Interviewer: What is the target?

Designer: A Fournierella protein containing the C-terminal domain of sporulation initiation factor Spo0A. The site is mostly helical, mixing hydrophobic, polar and charged side chains.

Interviewer: The target sequence is: MNIEREIFEELNRLGVPANLRGRDYIETAIELLMNVPGMGQQITRKLYPSVAKQYDTTPNRAERAIRHAVEVSWERGDPDTLRAYFGHTVRPTIKPTNSEYLCMVARRLAMRIDEGEG

Our starting binder, a nanobody, is: QVQLQESGGGLVQPGGSLRLSCAASGRISSVALMGWFRQAPGKGREFVASIISLIGLTDYTDSVKGRFTISRDNAKNTMYLQMNNLKPEDTATYYCARGVGGYLGLRGGVPSHWGQGTQVTVSS

Modelled complex:
């Protein structure tokens, strides 16, 4: 199983265009969240700085690029996929925060990989 | 996909040292969770050490802390395990692995890629 491919495919289903700068940032963020215990409690202090280090940018720019990609995903993503990740209580006009989006996707991918499904 | 190949195993006396290498056939992200597992005959594979090089995060199973050091050279696309003060109970086949962690990291996850393994034997 290739974790980068799994993240890539799932972000396609969620409607994050492959050519956004935030796309690369989200891929890295999700992989870090899947691999680092407690990172979900340290988004601003550790996650954004780590993404920024990887891409030679700033934490604020990383946050803004991710926020834009999340907005695009929320507006354009497959409704069934969005529902599977964010549940029936998520209204179409209430976009998840970066933290909510990233952590839920990371958690669901980690669970799917644990189950041995490709 | 990326293939992993271990080297550096061998026969060594107790108290000796070995350095294992894990070469990857393609580029592996600096945020990838990489690690070493080992398997003694008749036992399951057990976690030894892990690293995420971008943030310098390492983890070790208790029995090897202070004796083993994991590192990664991203330019050479190679991961290392320096094993010092080796003991007979370290005898095993050692595998490098690319982790697919659960939300709790490599200890809670299942590696997605394995090397072929390299034998380490510690005996008089």

How does it sit?

Designer: All structures and binding effects here are predictions, with no binder made or assayed. Numbering each chain sequentially, CDR1 and CDR2 lie around the target's Asn35 and Gln54, while CDR3 reaches its Glu4, Glu31 and Ile113.

Interviewer: The first trial makes I52Y, Y103W, G105L and S112V. What do those positions touch?

Designer: Binder Ile52 rests on target Asn35, Tyr103 skims the target around Met34 and Ala110, and the other two lack lasting contacts. The variant scores far below the parent, our best design so far, and has no reliable pose. Added bulk may crowd the interface.

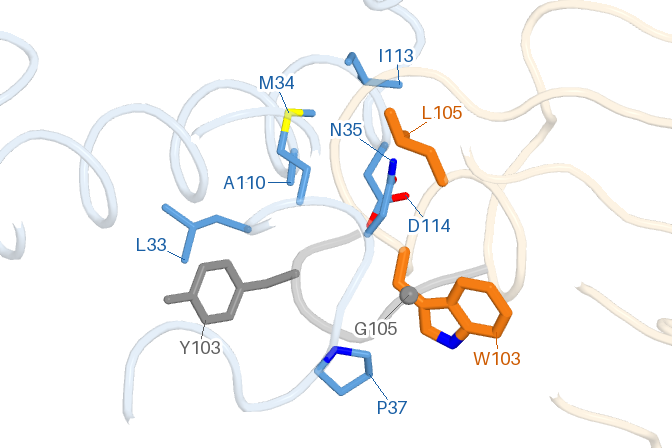
Y103W and G105L, overlaid on the parent's pose near target Met34 and Ala110, with old side chains gray, new ones orange and target residues blue. Dashes in these pictures mark polar contacts in a single prediction; the description keeps to bonds found in a majority of the models.

Interviewer: What about I52V with P111A, whose proline makes no regular contact?

Designer: The calculation favors this pair, making it the parent. Val52 trades target Asn35 for Val36, binder Ile55 also meets Val36, and Tyr103 reaches target Pro37. A smaller residue at 52 may let CDR2 settle, though P111A could contribute.

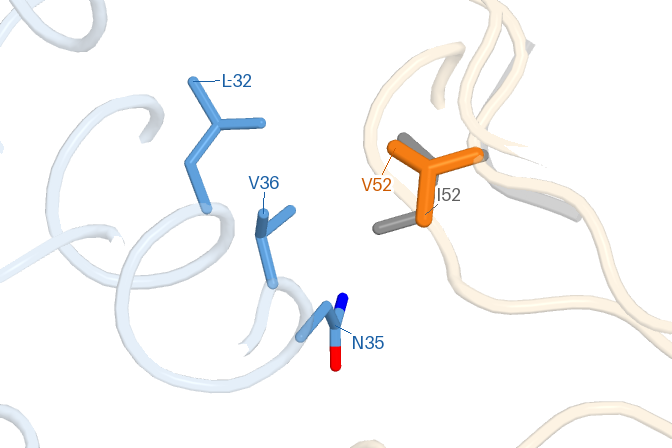
I52V beside target Leu32, Asn35 and Val36.

Interviewer: And S30D with L33G?

Designer: Ser30 hydrogen-bonds to target Gln54, and binder Leu33 leans on target Asn35. The result is strongly disfavored and cannot be placed confidently. Lost packing, or a new charge near the target's acids, could be responsible.

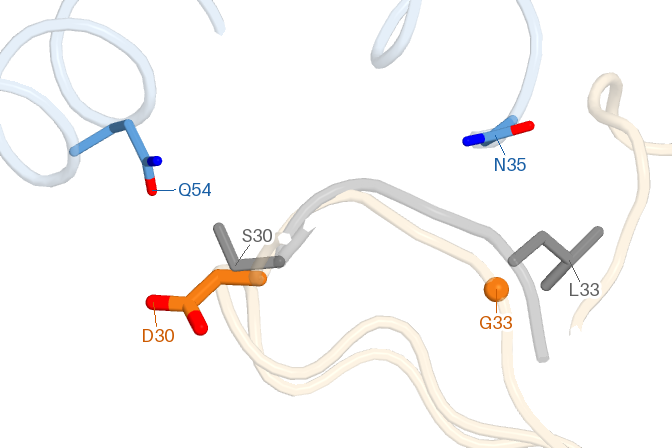
S30D and L33G with target Asn35 and Gln54.

Interviewer: How about L54I and G101F?

Designer: Leu54 lies against target Ser50, Lys53 and Gln54, its backbone hydrogen-bonding to Lys53, while Gly101 grazes target Ile113. This scores far below the parent. Phe101 packs against Ile113, but Ile54 loses Ser50 and the hydrogen bond, perhaps because its shape fits less well.

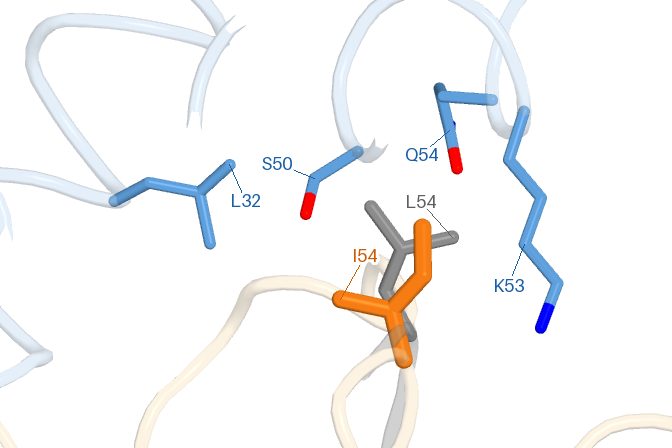
L54I among target Leu32, Ser50, Lys53 and Gln54.

Interviewer: Suppose that leucine changes through L54H, alongside L57I?

Designer: Leu57 sits on target Val36. The pair is disfavored. Ile57 keeps that contact, and His54 keeps leucine's while adding a hydrogen bond to the target's Ser50 backbone. Binder Ser30 loses its bond, but other contacts form, so the cause is unclear.

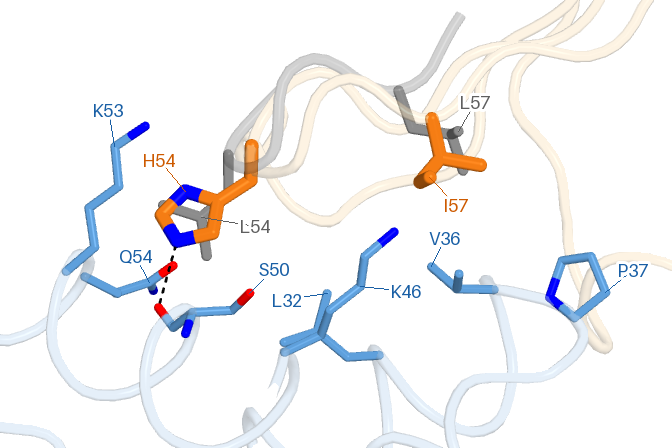
L54H and L57I near target Val36, Ser50 and Lys53.

Interviewer: What of L54Y, L57M, G102R and Y103W?

Designer: Besides those two leucines, this replaces Gly102, which brushes target Met34 and Asn35, and the tyrosine on target Pro37. It falls far below the parent, without a convincing pose. The larger side chains may not fit together.

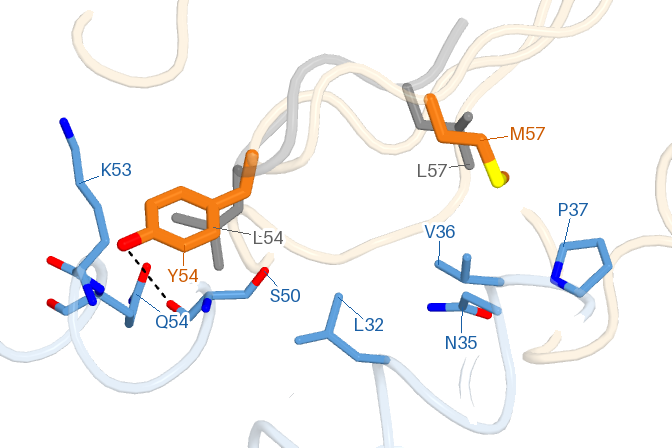
L54Y and L57M near target Val36, Lys53 and Gln54.

Interviewer: And V100G with S112G?

Designer: Val100 presses on target Met1, which Ser112 only brushes. The variant scores above the parent and replaces it. Gly100 lightly touches target Met1, Ile3 and Ile113, and Gly112 has no lasting partner. Tyr103 leaves target Pro37 for Ala110, its backbone bonding to Asp114. Removing side chains may let CDR3 rearrange.

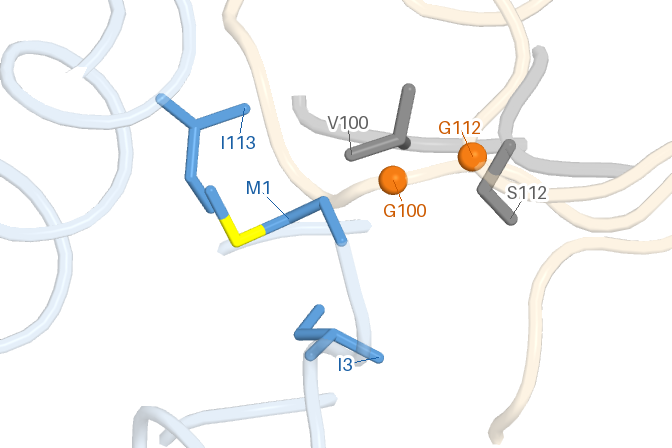
V100G and S112G with target Met1, Ile3 and Ile113.

Interviewer: How do L54P and G101T fare?

Designer: Leu54 still holds target Lys53, and Gly101 skims the target around Ile3, Met34 and Ile113. The calculation heavily disfavors them and finds no dependable pose. Proline could distort CDR2, or threonine could crowd CDR3.

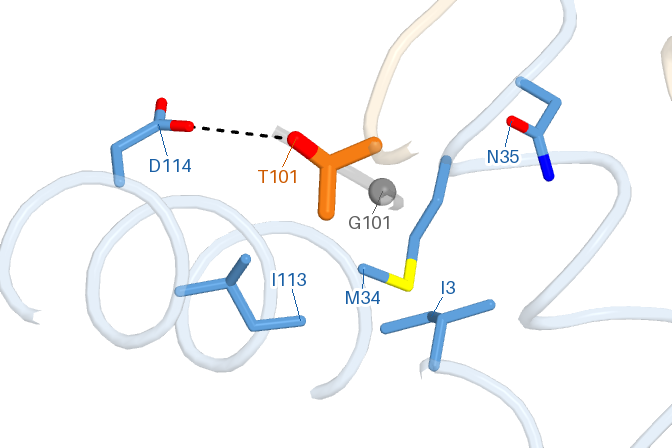
G101T near target Ile3, Met34 and Ile113.

Interviewer: What happens with I55V and V110R?

Designer: Ile55 contacts target Val36, while Val110 has no regular partner. This is favored and becomes the parent. Val55 touches only lightly and Tyr103 loses target Ala110, but Arg110 forms salt bridges with target Asp114 and Glu117. Charge pairing plausibly outweighs the lost packing.

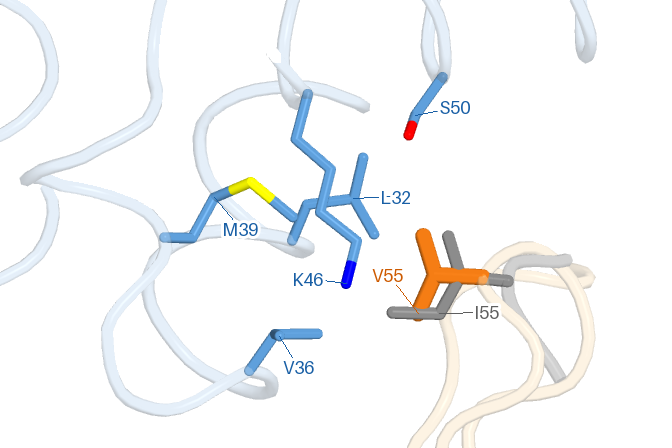
I55V near target Leu32, Val36, Met39 and Ser50.

Interviewer: Then L54T with R110N, changing the leucine on target Lys53 and that bridging arginine?

Designer: It scores below the parent. Thr54 merely grazes target Leu32, and Asn110 hardly reaches the two acids. New hydrogen bonds from binder Ser29 and Tyr103 apparently cannot compensate.

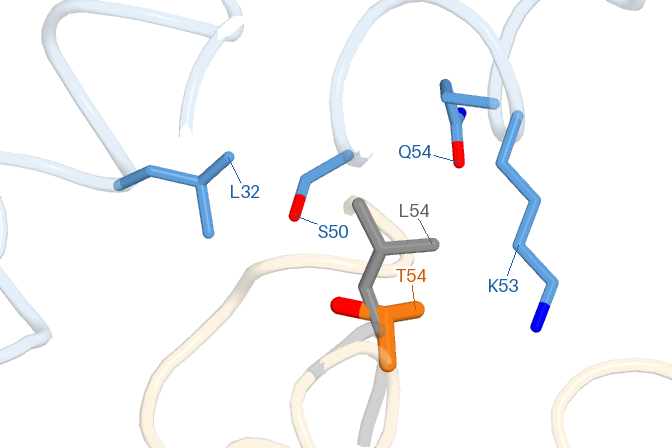
L54T with target Leu32, Ser50, Lys53 and Gln54.

Interviewer: And V52P, V55L, G99R and G100S together?

Designer: Val52 rests on target Val36, Val55 skims that area, and both glycines brush target Ile3. The set is strongly disfavored, leaving the pose uncertain. Proline may strain CDR2, or the glycine positions may lack room.

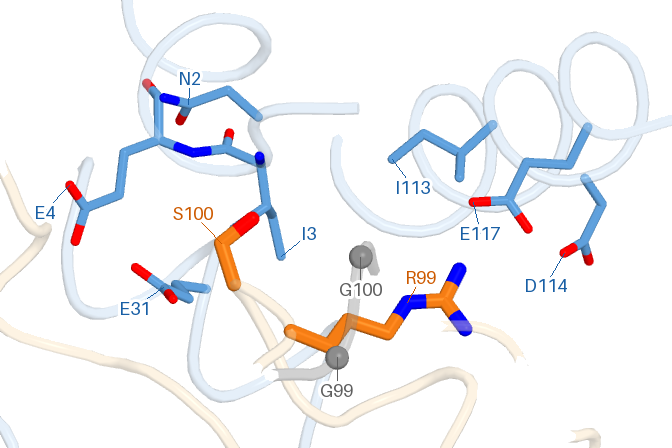
G100S and G99R, overlaid on the parent's pose near target Ile3, Glu4 and Ile113.

Interviewer: What about L33S and L54D?

Designer: These leucines cover target Asn35 and the Lys53 patch, respectively. The variant lands far below the parent. Ser33 retains Asn35, but Asp54 scarcely meets target Lys53 and Gln54. A short carboxylate probably replaces leucine's packing poorly, even beside a lysine.

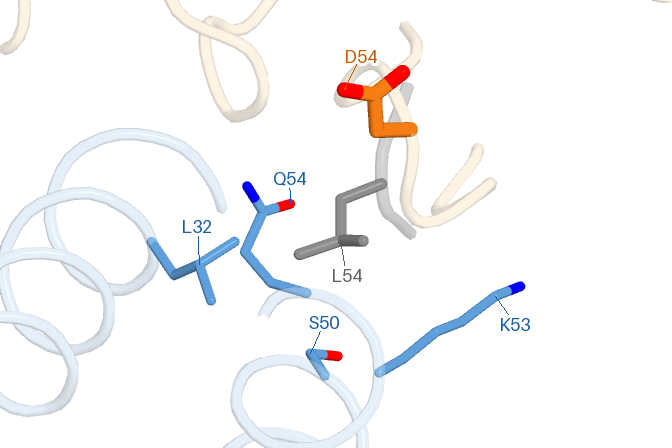
L54D beside target Ser50, Lys53 and Gln54.

Interviewer: How about S30I, G99T, G101A and Y103S?

Designer: Ser30 bonds to target Gln54, the glycines lie by target Ile3, and Tyr103's backbone bonds to target Asp114. The calculation disfavors this by a wide margin, with no trustworthy pose. CDR3 may need its flexibility or its aromatic ring, but the effects are inseparable.

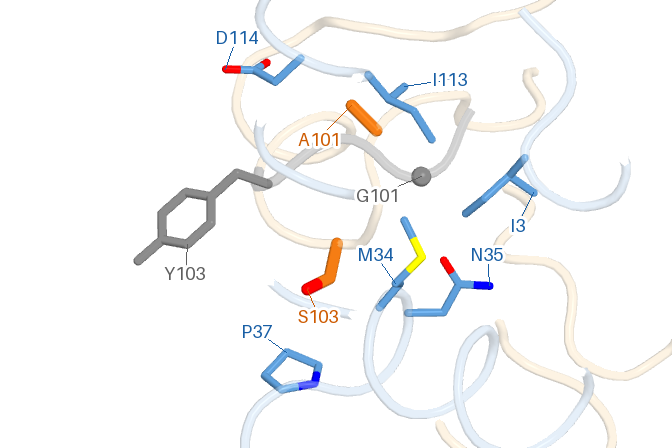
G101A and Y103S near target Met34, Pro37 and Asp114.

Interviewer: And V55A, R98Y, G102V and L104N?

Designer: Arg98 forms salt bridges with target Glu4 and Glu31. Val55 grazes target Val36, and Gly102 and Leu104 graze target Asp114. This scores far below the parent. Tyr98 and Asn104 find no stable partner, Ala55 and Val102 touch lightly, and binder Leu54 and Tyr103 lose their backbone bonds. Removing the positive charge likely contributes.

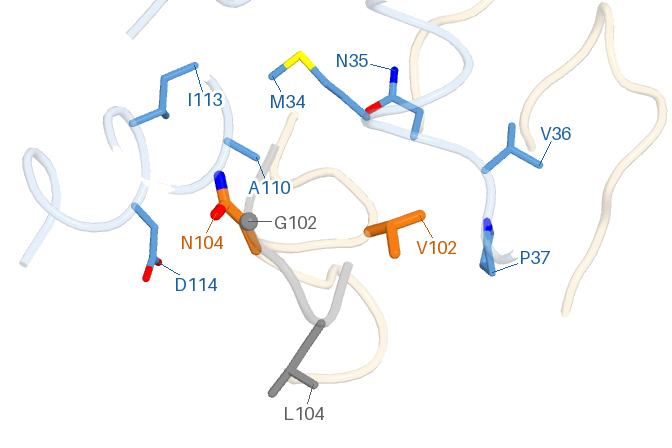
G102V and L104N near target Met34, Asn35 and Asp114, with the parent overlaid on the new pose.

Interviewer: What do S30A, R98K, L104E and G105A do?

Designer: They alter the serine on target Gln54, the same arginine and leucine, and a glycine without lasting contact. The combination is favored and carried forward. Lys98 bridges only to target Glu4, Ala30 loses the hydrogen bond, and Glu104 and Ala105 make little or no contact. Gly100 and Tyr103 gain backbone-to-backbone hydrogen bonds with target Ile3 and Met34, respectively, and Tyr103 leaves target Asp114 to pack against Asn35. That reseating may explain the gain.

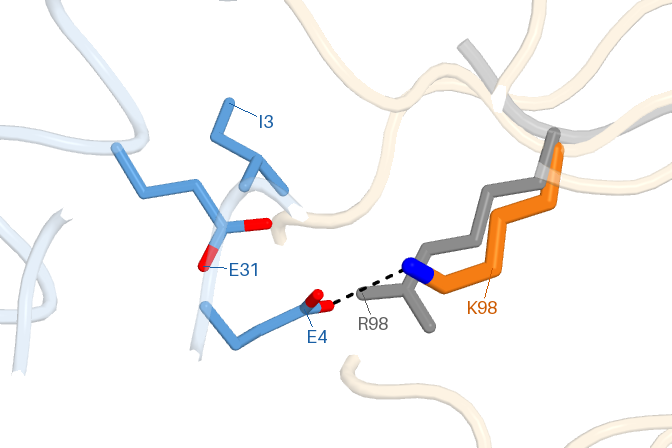
R98K with target Ile3, Glu4 and Glu31.

Interviewer: And L33V with Y103N?

Designer: Both old residues contact target Asn35, and the tyrosine also covers target Pro37. The pair scores below the parent. Val33 keeps its contact, while Asn103 keeps the Met34 bond and adds hydrogen bonds to Asn35. Losing the packing against Pro37 may cost more than those supply.

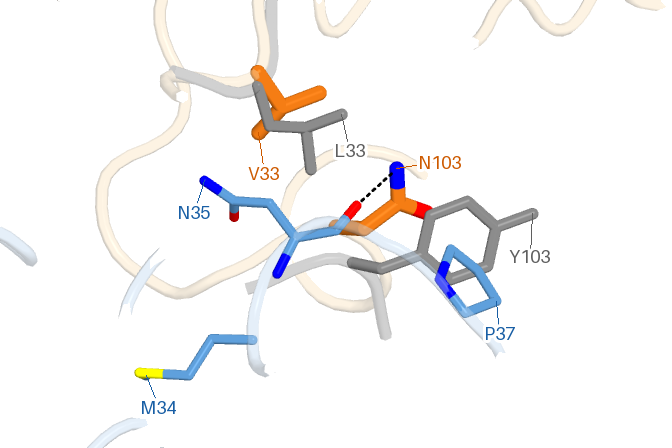
Y103N and L33V beside target Met34, Asn35 and Pro37.

Interviewer: Which design is best overall?

Designer: The one carrying S30A, I52V, I55V, R98K, V100G, L104E, G105A, V110R, P111A and S112G. It scores far above the start, with a confidently predicted interface.

Its sequence is: QVQLQESGGGLVQPGGSLRLSCAASGRISAVALMGWFRQAPGKGREFVASIVSLVGLTDYTDSVKGRFTISRDNAKNTMYLQMNNLKPEDTATYYCAKGGGGYEALRGGRAGHWGQGTQVTVSS

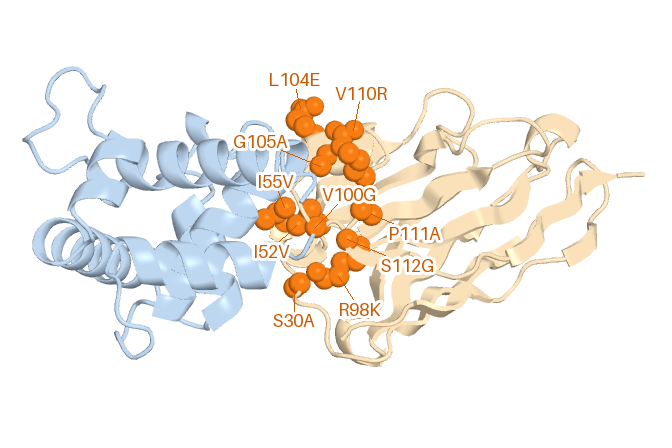
The whole final complex, with the target pale blue, the binder pale orange and side chains that differ from the start as orange spheres.

Interviewer: So what does this target want from a binder?

Designer: The predictions favor moderately sized aliphatic side chains in CDR1 and CDR2: Val31 on target Glu31 and Leu32, Leu33 on target Asn35, Val52 and Leu57 on target Val36, and Leu54 against target Ser50, Lys53 and Gln54. In CDR3 they favor positive charges at 98 and 110, facing target Glu4 and Asp114, with Arg110 also resting on target Met1. Between them, Gly100 and Tyr103 pair with the target's backbone, and the tyrosine covers target Asn35 and Pro37.

They disfavor variants that replace binder Leu54, remove either positive charge, or add side chains to the glycines from 99 to 102. Since every trial combines mutations, these preferences for individual positions remain inferences.